A minibinder against deoxyribose-phosphate aldolase

An aspartate on a loop, flanked in sequence by tyrosines, marks this site on deoxyribose-phosphate aldolase from Bacteroidota. The site also takes in arginine-bearing strands and a helix rich in small side chains.

Target sequence: MRLIWLYFFLFLGIAGCSPTPNQPDANDAPNPTTLINQARTAHGSSRVDSSTITFDFRGRHYVSQRSGGRFQYERQWADTTGTAYRDVLTNDGLYREINGERVPLSAKDSAAYAGSVNSVLYFALLPYALNDPAVQTEYLGTATLKNEPYHKIRVTFRAEGGGEDYQDEYIYWFHRDRHTMDYLAYNYQVNGGGARFREAYNIRMVEGLRVADYRNYKPVPHSMEVAVFDSLFEAGQMEQVSLIETENLTLSR

Starting binder, 64 residues in three helices: DDEEVARQYLYRFQRFIIELLDLDDEKERKKVAERYEKDFKAFFKKNGRDPDEFLPFFRRFFYD

This is the structural model for those sequences.
């Protein structure tokens, strides 16, 4: 009787039994589902299932264990006083341990911590979750980025309930020939709005899983039109704001 | 109604998480936290809720 909140669509360990969601487009435009599946294959995304993946991100240790739709995500760190924290997120929700002892959490607090853990893992393991049934896709055509050809898709997520004004857009660029997800962008509406564009770099294969770090950019001047960020990037209208680096990644079966 | 307010709260909180994860500079992270604190206060006020019920958690989360 637990409500799975749609805002945390990142919690959906979808054991979907859905039939084929898309049919071939009669106009010869690539099917976005096919592009996503090709990207998942090129990244070795199936290895996320039935594997333990660990990495470090910004001083915290993350763990992913997935098997047949069941999952356990962890985030572990110690603060400057030496207090040890462990967040454990499963299909049944999140619990927190402090110095090895479970602490009580309200539903709101556990959901916020779960969102934090899942946001890191979701992004780090992309494109693994892009085959989720909640993903809605649109083919946007082709683009050239650093002299290479890309297919471009828009991804949005099903929103339940009327009157929402904050449905965010995600854009993915898949290389035409390699099928890799080499760029992505997203916008957000809250707090005055904003957008980001991310460029993969430092590519490595870890036990058949493609792992990348990302240069993280914002448009200059400000823009929310993420679908044209390929053009803005090529025109030099991007400012790098940070690096997104996944350190010490391991995969074991 | 309470479910919709909770959903909108969690969406805003997820954006706060993502903007913090975007940044590795502590001064810039503090600026994000200050902007979102104001946004959350306005959000709770708009929805007839007491922001002071939220602020202790918001501050703990930022320092986690």
């Amino acid at each position: 009787m637990r409500l799975i909140w749609l805002y945390f669509f990142l919690f959906l360990g979808i054991a979907g039994c859905s039939p084929t969601p898309n049919q071939p487009d009669a106009n010869d435009a690539p099917n976005p589902t096919t592009l996503i599946n090709q990207a998942r294959t090129a990244h070795g995304s199936s290895r996320v299932d039935s594997s333990t993946i660990t990495f470090d991100f910004r001083g915290r240790h993350y763990v992913s264990q997935r098997s047949g739709g069941r999952f356990q995500y962890e985030r572990q760190w110690a603060d400057t006083t030496g207090t040890a924290y462990r967040d454990v997120l499963t299909n049944d929700g999140l619990y927190r341990e402090i110095n090895g002892e479970r602490v009580p959490l309200s539903a709101k607090d556990s959901a916020a911590y779960a969102g934090s853990v899942n946001s890191v893992l979701y992004f780090a393991l992309l494109p693994y979750a892009l085959n989720d049934p909640a993903v809605q896709t649109e083919y946007l055509g082709t683009a050239t980025l650093k002299n290479e050809p890309y297919h471009k898709i828009r991804v949005t997520f099903r929103a339940e309930g009327g009157g929402e004004d904050y449905q965010d857009e995600y854009i993915y660029w898949f290389h035409r020939d390699r099928h890799t997800m080499d760029y992505l962008a997203y916008n957000y509406q809250v707090n005055g709005g904003g957008a980001r564009f991310r460029e993969a770099y430092n590519i490595r294969m870890v036990e058949g899983l493609r792992v990348a770090d990302y240069r993280n950019y914002k448009p200059v001047p400000h823009s929310m039109e993420v679908a044209v960020f390929d053009s803005l990037f090529e025109a030099g209208q991007m400012e790098q704001v940070s690096l997104i680096e996944t350190e010490n990644l391991t995969l074991s079966r | 109604d309470d479910e919709e307010v909770a959903r909108q709260y969690l969406y805003r909180f997820q954006r706060f998480i993502i903007e913090l994860l975007d940044l590795d500079d502590e001064k810039e992270r503090k600026k994000v936290a200050e902007r979102y604190e104001k946004d959350f206060k306005a959000f709770f006020k708009k929805n007839g809720r007491d922001p002071d019920e939220f602020l202790p958690f918001f501050r703990r989360f930022f320092y986690d």

All structures and binding effects described here are inferred by computation, and none has been measured. Each step makes one or two replacements in the binder and compares the result with the template, the best design so far.

The first step, Y36H, is predicted to be severely damaging. Y36, on the binder's second helix, rests against target loop residues V190 and N191, and with histidine no reliable complex emerges. The smaller, more polar ring may cover the valine less well.

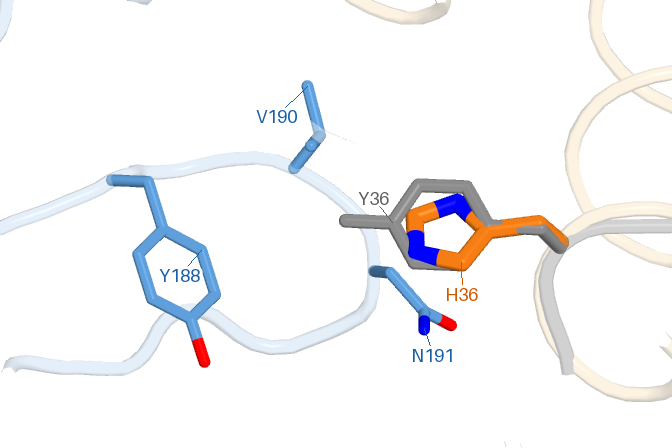
Y36H is overlaid on the template's pose near target V190 and N191, with the old side chain gray, the new one orange and target residues blue. Here and below, any dashes link polar atoms that lie close in one sampled model; a bond that most other predictions lack is treated as absent in the text.

D64G is predicted to be strongly deleterious. The binder's terminal aspartate forms a salt bridge with target R96 and hydrogen bonds to target Y113 and, through backbone, target R60. Glycine has no side-chain carboxylate to offer, which may be why the model cannot place this variant with confidence.

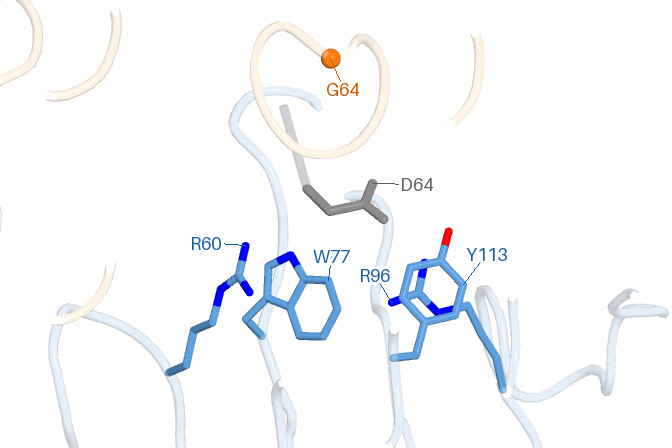
D64G is overlaid on the template's pose near target R60, R96 and Y113.

L23S gives a much poorer predicted binder. L23, in the loop after the first helix, makes a backbone hydrogen bond with target R58. Serine could do the same, so that contact does not explain why the binding mode becomes uncertain. Perhaps a bulky hydrophobic side chain steadies the loop.

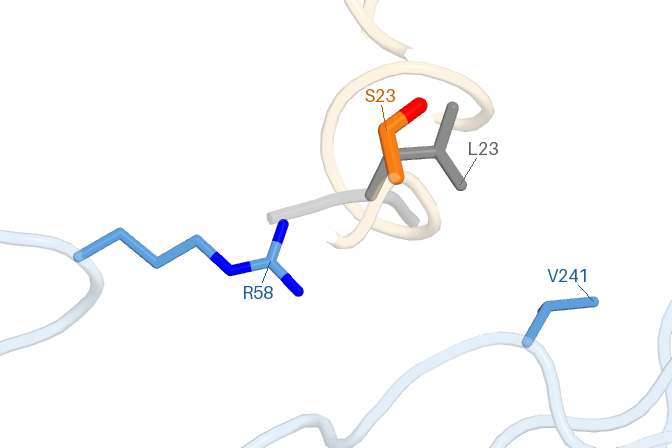
L23S is overlaid on the template's pose near target R58 and V241.

Together, Y11R and D24E are predicted to be highly damaging. Y11, on the first helix, hydrogen bonds to target D168 and lies against it and target V190, while loop residue D24 only grazes target R58 and L243. No dependable pose remains. Losing the ring is a plausible cause, though the replacements cannot be separated.

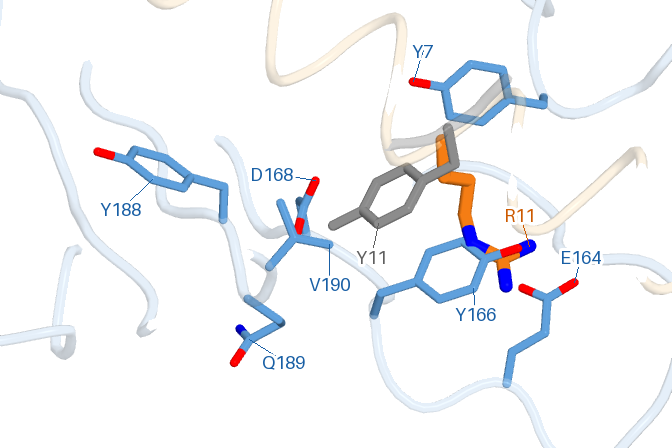
Y11R is overlaid on the template's pose near target Y166, D168 and V190.

Pairing Q14R with L21V is predicted to be very deleterious. On the first helix, Q14 brushes target F8 and S119, and L21 nestles against target F57 and V120, with a backbone hydrogen bond to target R58. Valine branches close to the backbone and suits helices less well, but either replacement could account for the unresolved complex.

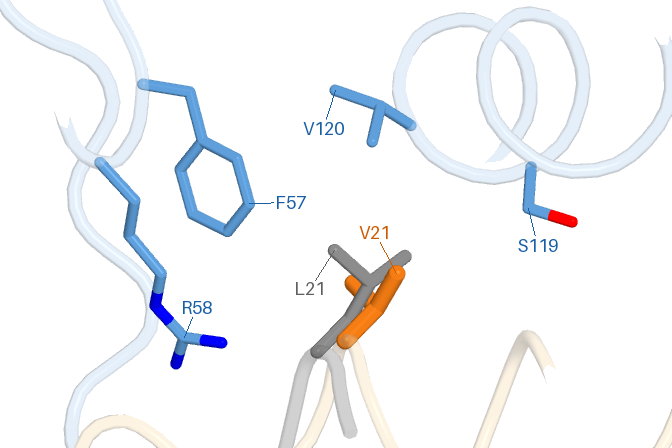
L21V is shown with target F57, R58, S119 and V120.

R12A is predicted to do severe damage. R12, also on the first helix, leans on target V190, and the alanine variant has no convincing placement. Arginine's long stem can cover a hydrophobic neighbor that a methyl group probably cannot reach.

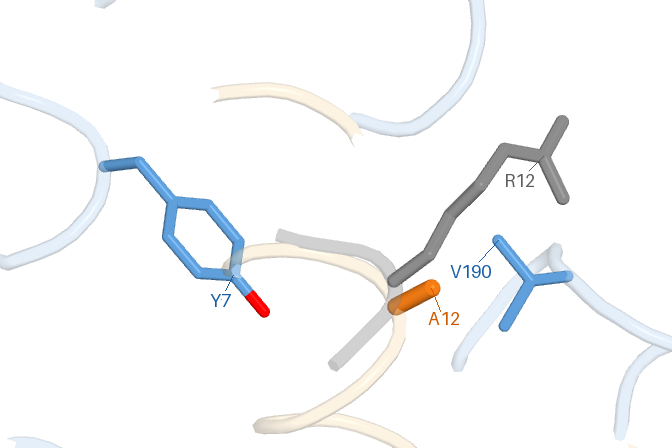
R12A is overlaid on the template's pose near target Y7 and V190.

With I17Q and Y36L, the design is a far poorer predicted binder. I17, on the first helix, fits against the small helical residues G115 and S116 of the target, where a polar amide may be awkward. Leucine at 36 meanwhile removes the ring beside target V190. Either could explain the lack of a trustworthy pose.

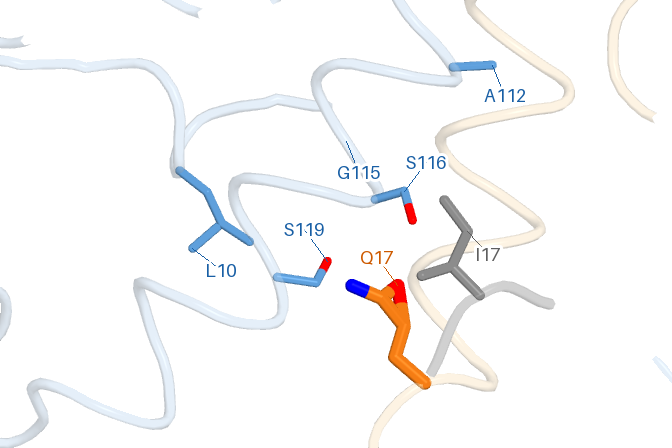
I17Q is overlaid on the template's pose near target G115 and S116.

The combination of L10M and E28Q is predicted to be neutral, so the template stays. L10, on the first helix, touches target Y7, F8 and A111, whereas methionine only skims A111. On the second helix, E28 has no steady partner, and glutamine just reaches target V241. Leucine's particular packing appears dispensable.

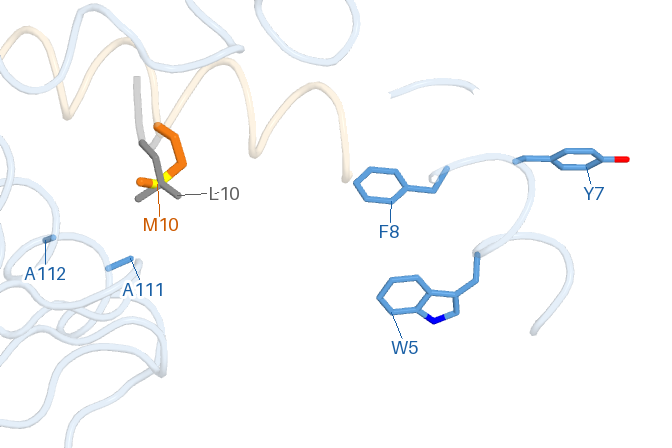
L10M is shown with target Y7, F8 and A111.

Q8V with Y36S is predicted to be heavily damaging. Q8, on the first helix, has no lasting target contact, while serine at 36 is too short to cover target V190 and N191 as tyrosine does. The pose is again uncertain. Every replacement of Y36 has fared badly, although only histidine was tried alone.

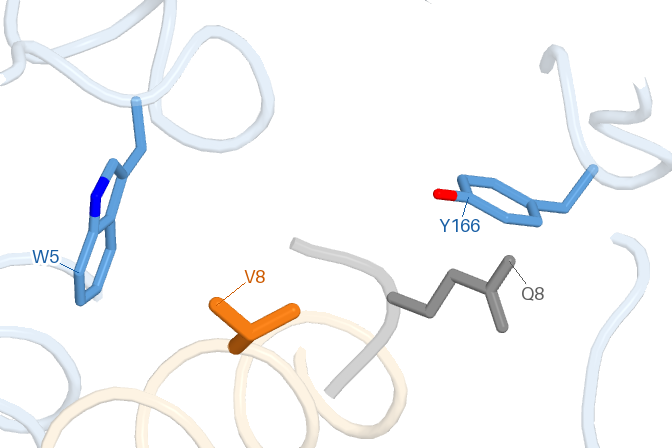
Q8V is overlaid on the template's pose near target W5 and Y166.

D64W yields a far poorer predicted binder. Tryptophan cannot form the salt bridge with target R96, and no credible complex appears. Since both a tiny and a bulky residue fare badly here, the missing negative charge is the likeliest common cause.

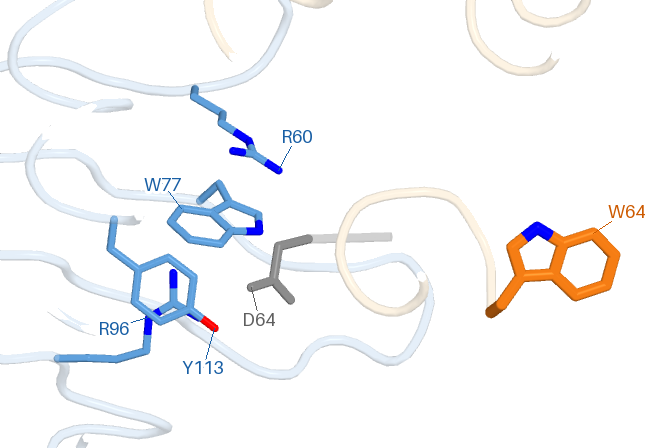
D64W is overlaid on the template's pose near target R60, W77, R96 and Y113.

L21N is predicted to be advantageous, and the variant becomes the template. Asparagine keeps leucine's contact with target F57 and the backbone hydrogen bond to target R58. It lets go of target V120, and binder I17 loses target G115. These losses do not explain the gain, though asparagine often sits comfortably near the end of a helix, as it does here.

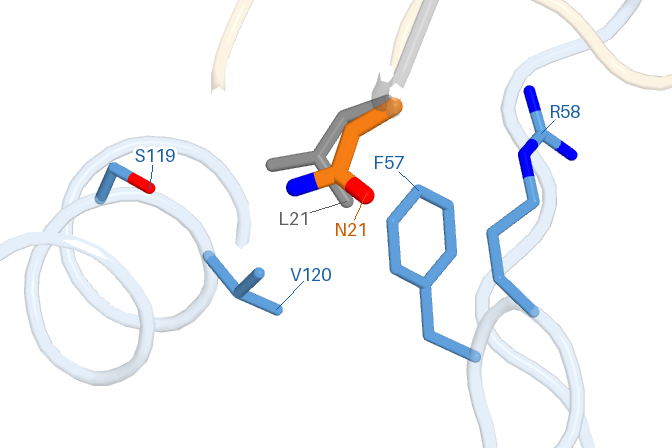
L21N is shown with target F57, R58, S119 and V120.

Y11H is predicted to be deleterious. In this template, Y11 lies against target D165, Y166, D168 and V190, and hydrogen bonds to target D168 and the backbone of target Q189. Histidine retains only the Y166 packing and the D168 bond. New contacts from binder R7 to target Y7 and binder R35 to target N191 apparently do not make up for the shorter reach.

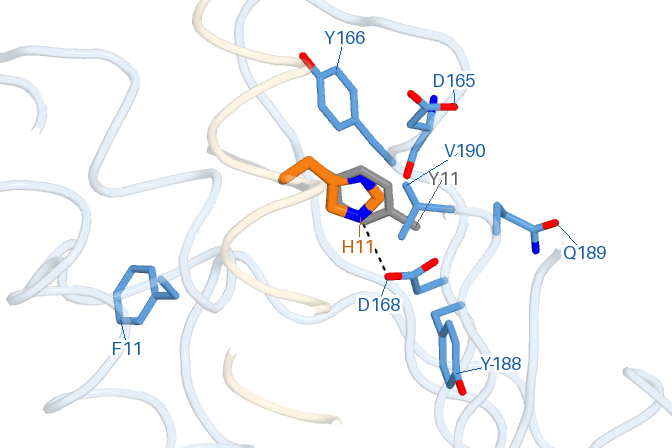
Y11H is shown with target Y166, D168, Q189 and V190.

L10F plus Y11S is predicted to be severely damaging. L10 now sits against target W5 and F8, and phenylalanine keeps that position hydrophobic, whereas serine strips the ring from position 11. The model finds no secure pose. The other Y11 variants cast suspicion on serine, without clearing phenylalanine.

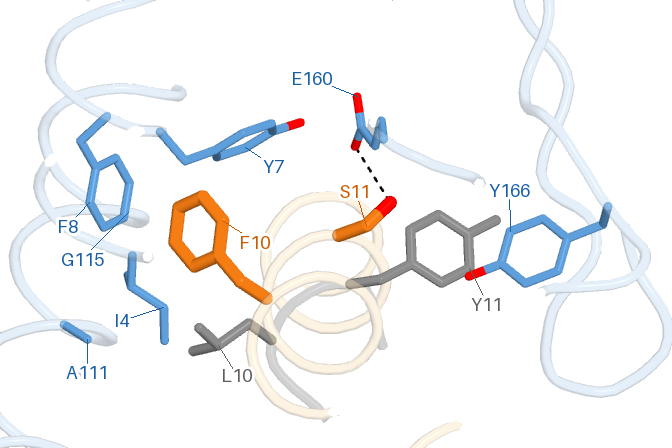
Y11S and L10F are shown with target Y7, F8, A111 and Y166.

R12K and Q14V make a much poorer predicted binder. Lysine keeps the charge but hardly reaches target V190, which arginine covers. Position 14 trades target L12 for target G115, and binder R60 comes near the like charge of target R96. The weakened V190 contact echoes R12A, but valine may share the blame.

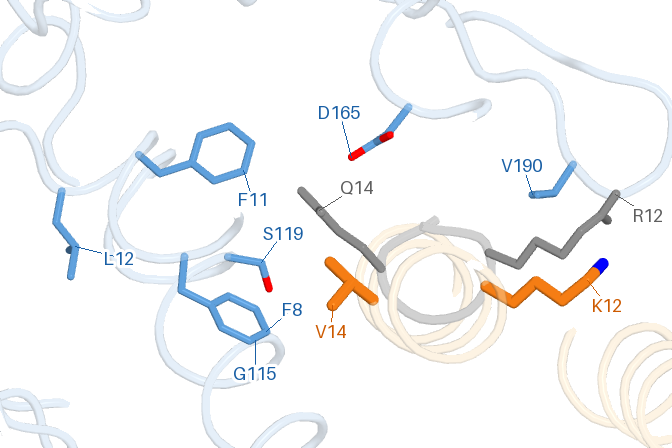
Q14V and R12K are shown with target L12, G115 and V190.

E19T with D22Y is predicted to be strongly deleterious. Both lie late in the first helix. E19 touches and hydrogen bonds to target Y188, while D22 forms salt bridges with target R196 and R198 and hydrogen bonds to target Y186, N216 and, through backbone, S242. Removing both acids from this positive patch plausibly explains why no well-defined complex survives.

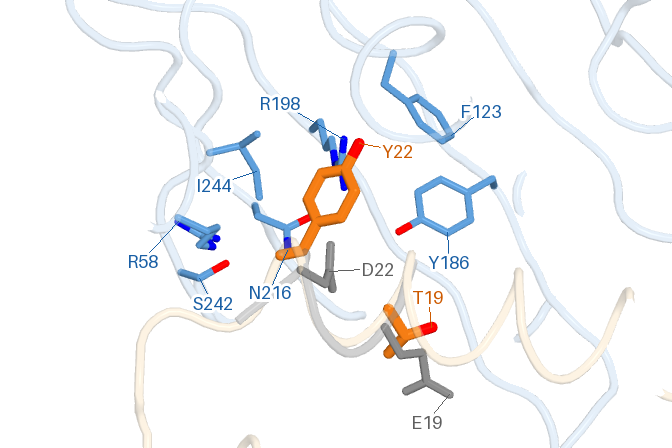
D22Y and E19T are overlaid on the template's pose near target Y186, R198 and N216.

Q14K with F57W is predicted to be beneficial, and both are carried forward. Position 14 moves from target L12 to target F8. On the third helix, binder F57 contacts target D109, A112 and Y113; tryptophan lies against K108 and A112 and hydrogen bonds to D109, using a ring NH that phenylalanine lacks. Binder I17 regains target G115 and N21 bonds to target S119, while binder R7 and Y9 lose their packing on target Y166 and K108, respectively. Neither replacement can be credited alone.

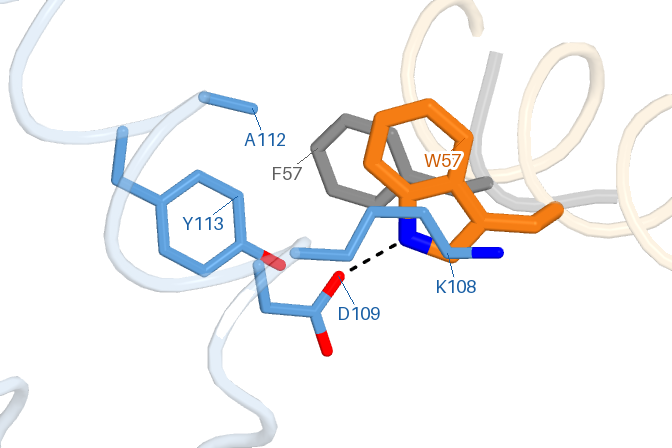
F57W is shown with target K108, D109, A112 and Y113.

L10W with L23F gives a better predicted binder and a new template. Leucine at 10 by now touches only target I4, whereas tryptophan spans target F8, A111 and A112. Phenylalanine at 23 keeps the backbone bond to target R58 and adds packing against target V241 and S242. Binder E19 gains a salt bridge with target R196, and binder D22 and D24 engage target R58, although D22 loses its Y186 bond, its R196 packing and its backbone bond to N216. The larger rings probably bury more surface, but their shares are unknown.

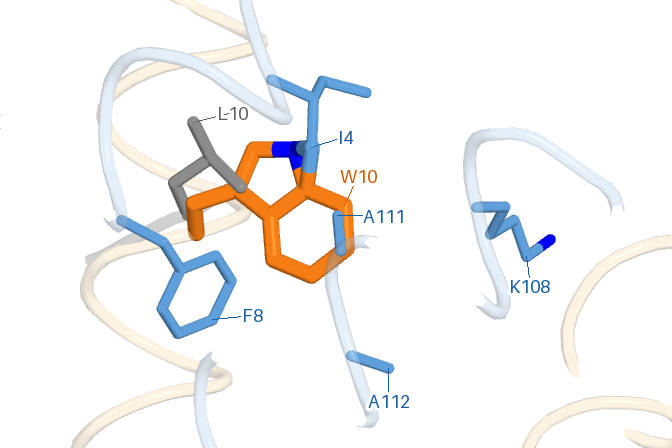
L10W is shown with target F8, A111 and A112.

This is the best design overall. It carries L10W, Q14K, L21N, L23F and F57W, has a confidently modelled interface, and is a far better predicted binder than the start.

Final binder: DDEEVARQYWYRFKRFIIELNDFDDEKERKKVAERYEKDFKAFFKKNGRDPDEFLPWFRRFFYD

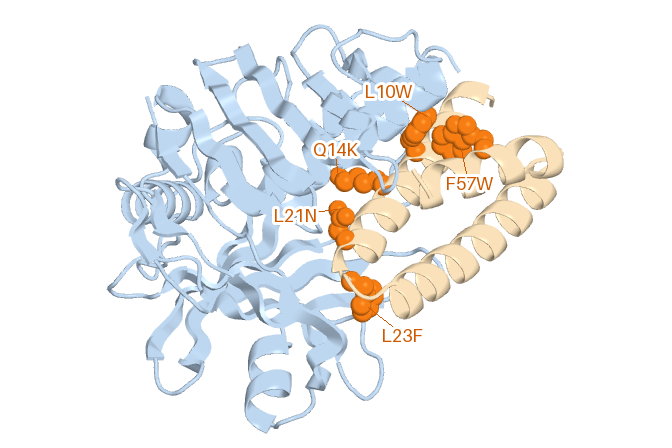
The final complex has the target in pale blue, the binder in pale orange and the side chains that differ from the start as orange spheres.

For this target, the predictions favor tyrosine at binder position 11, reaching target D168 and Q189, with binder R12 and Y36 kept nearby. They favor acids facing the target's arginines: D64 at R96 and, on evidence from a paired change, E19 and D22 at R196 and R198. Binder R15 and R60 form salt bridges with target D168 and D109, but neither was varied.

Asparagine is preferred at 21, the only gain traced to a single replacement. In their respective pairs, the predictions also favor lysine at 14 with tryptophan at 57, and tryptophan at 10 with phenylalanine at 23, placing large rings over the target's helical alanines and V241. They argue against shrinking positions 12, 23 or 36, replacing Y11 or removing the interface acids, and less firmly against a polar residue at 17.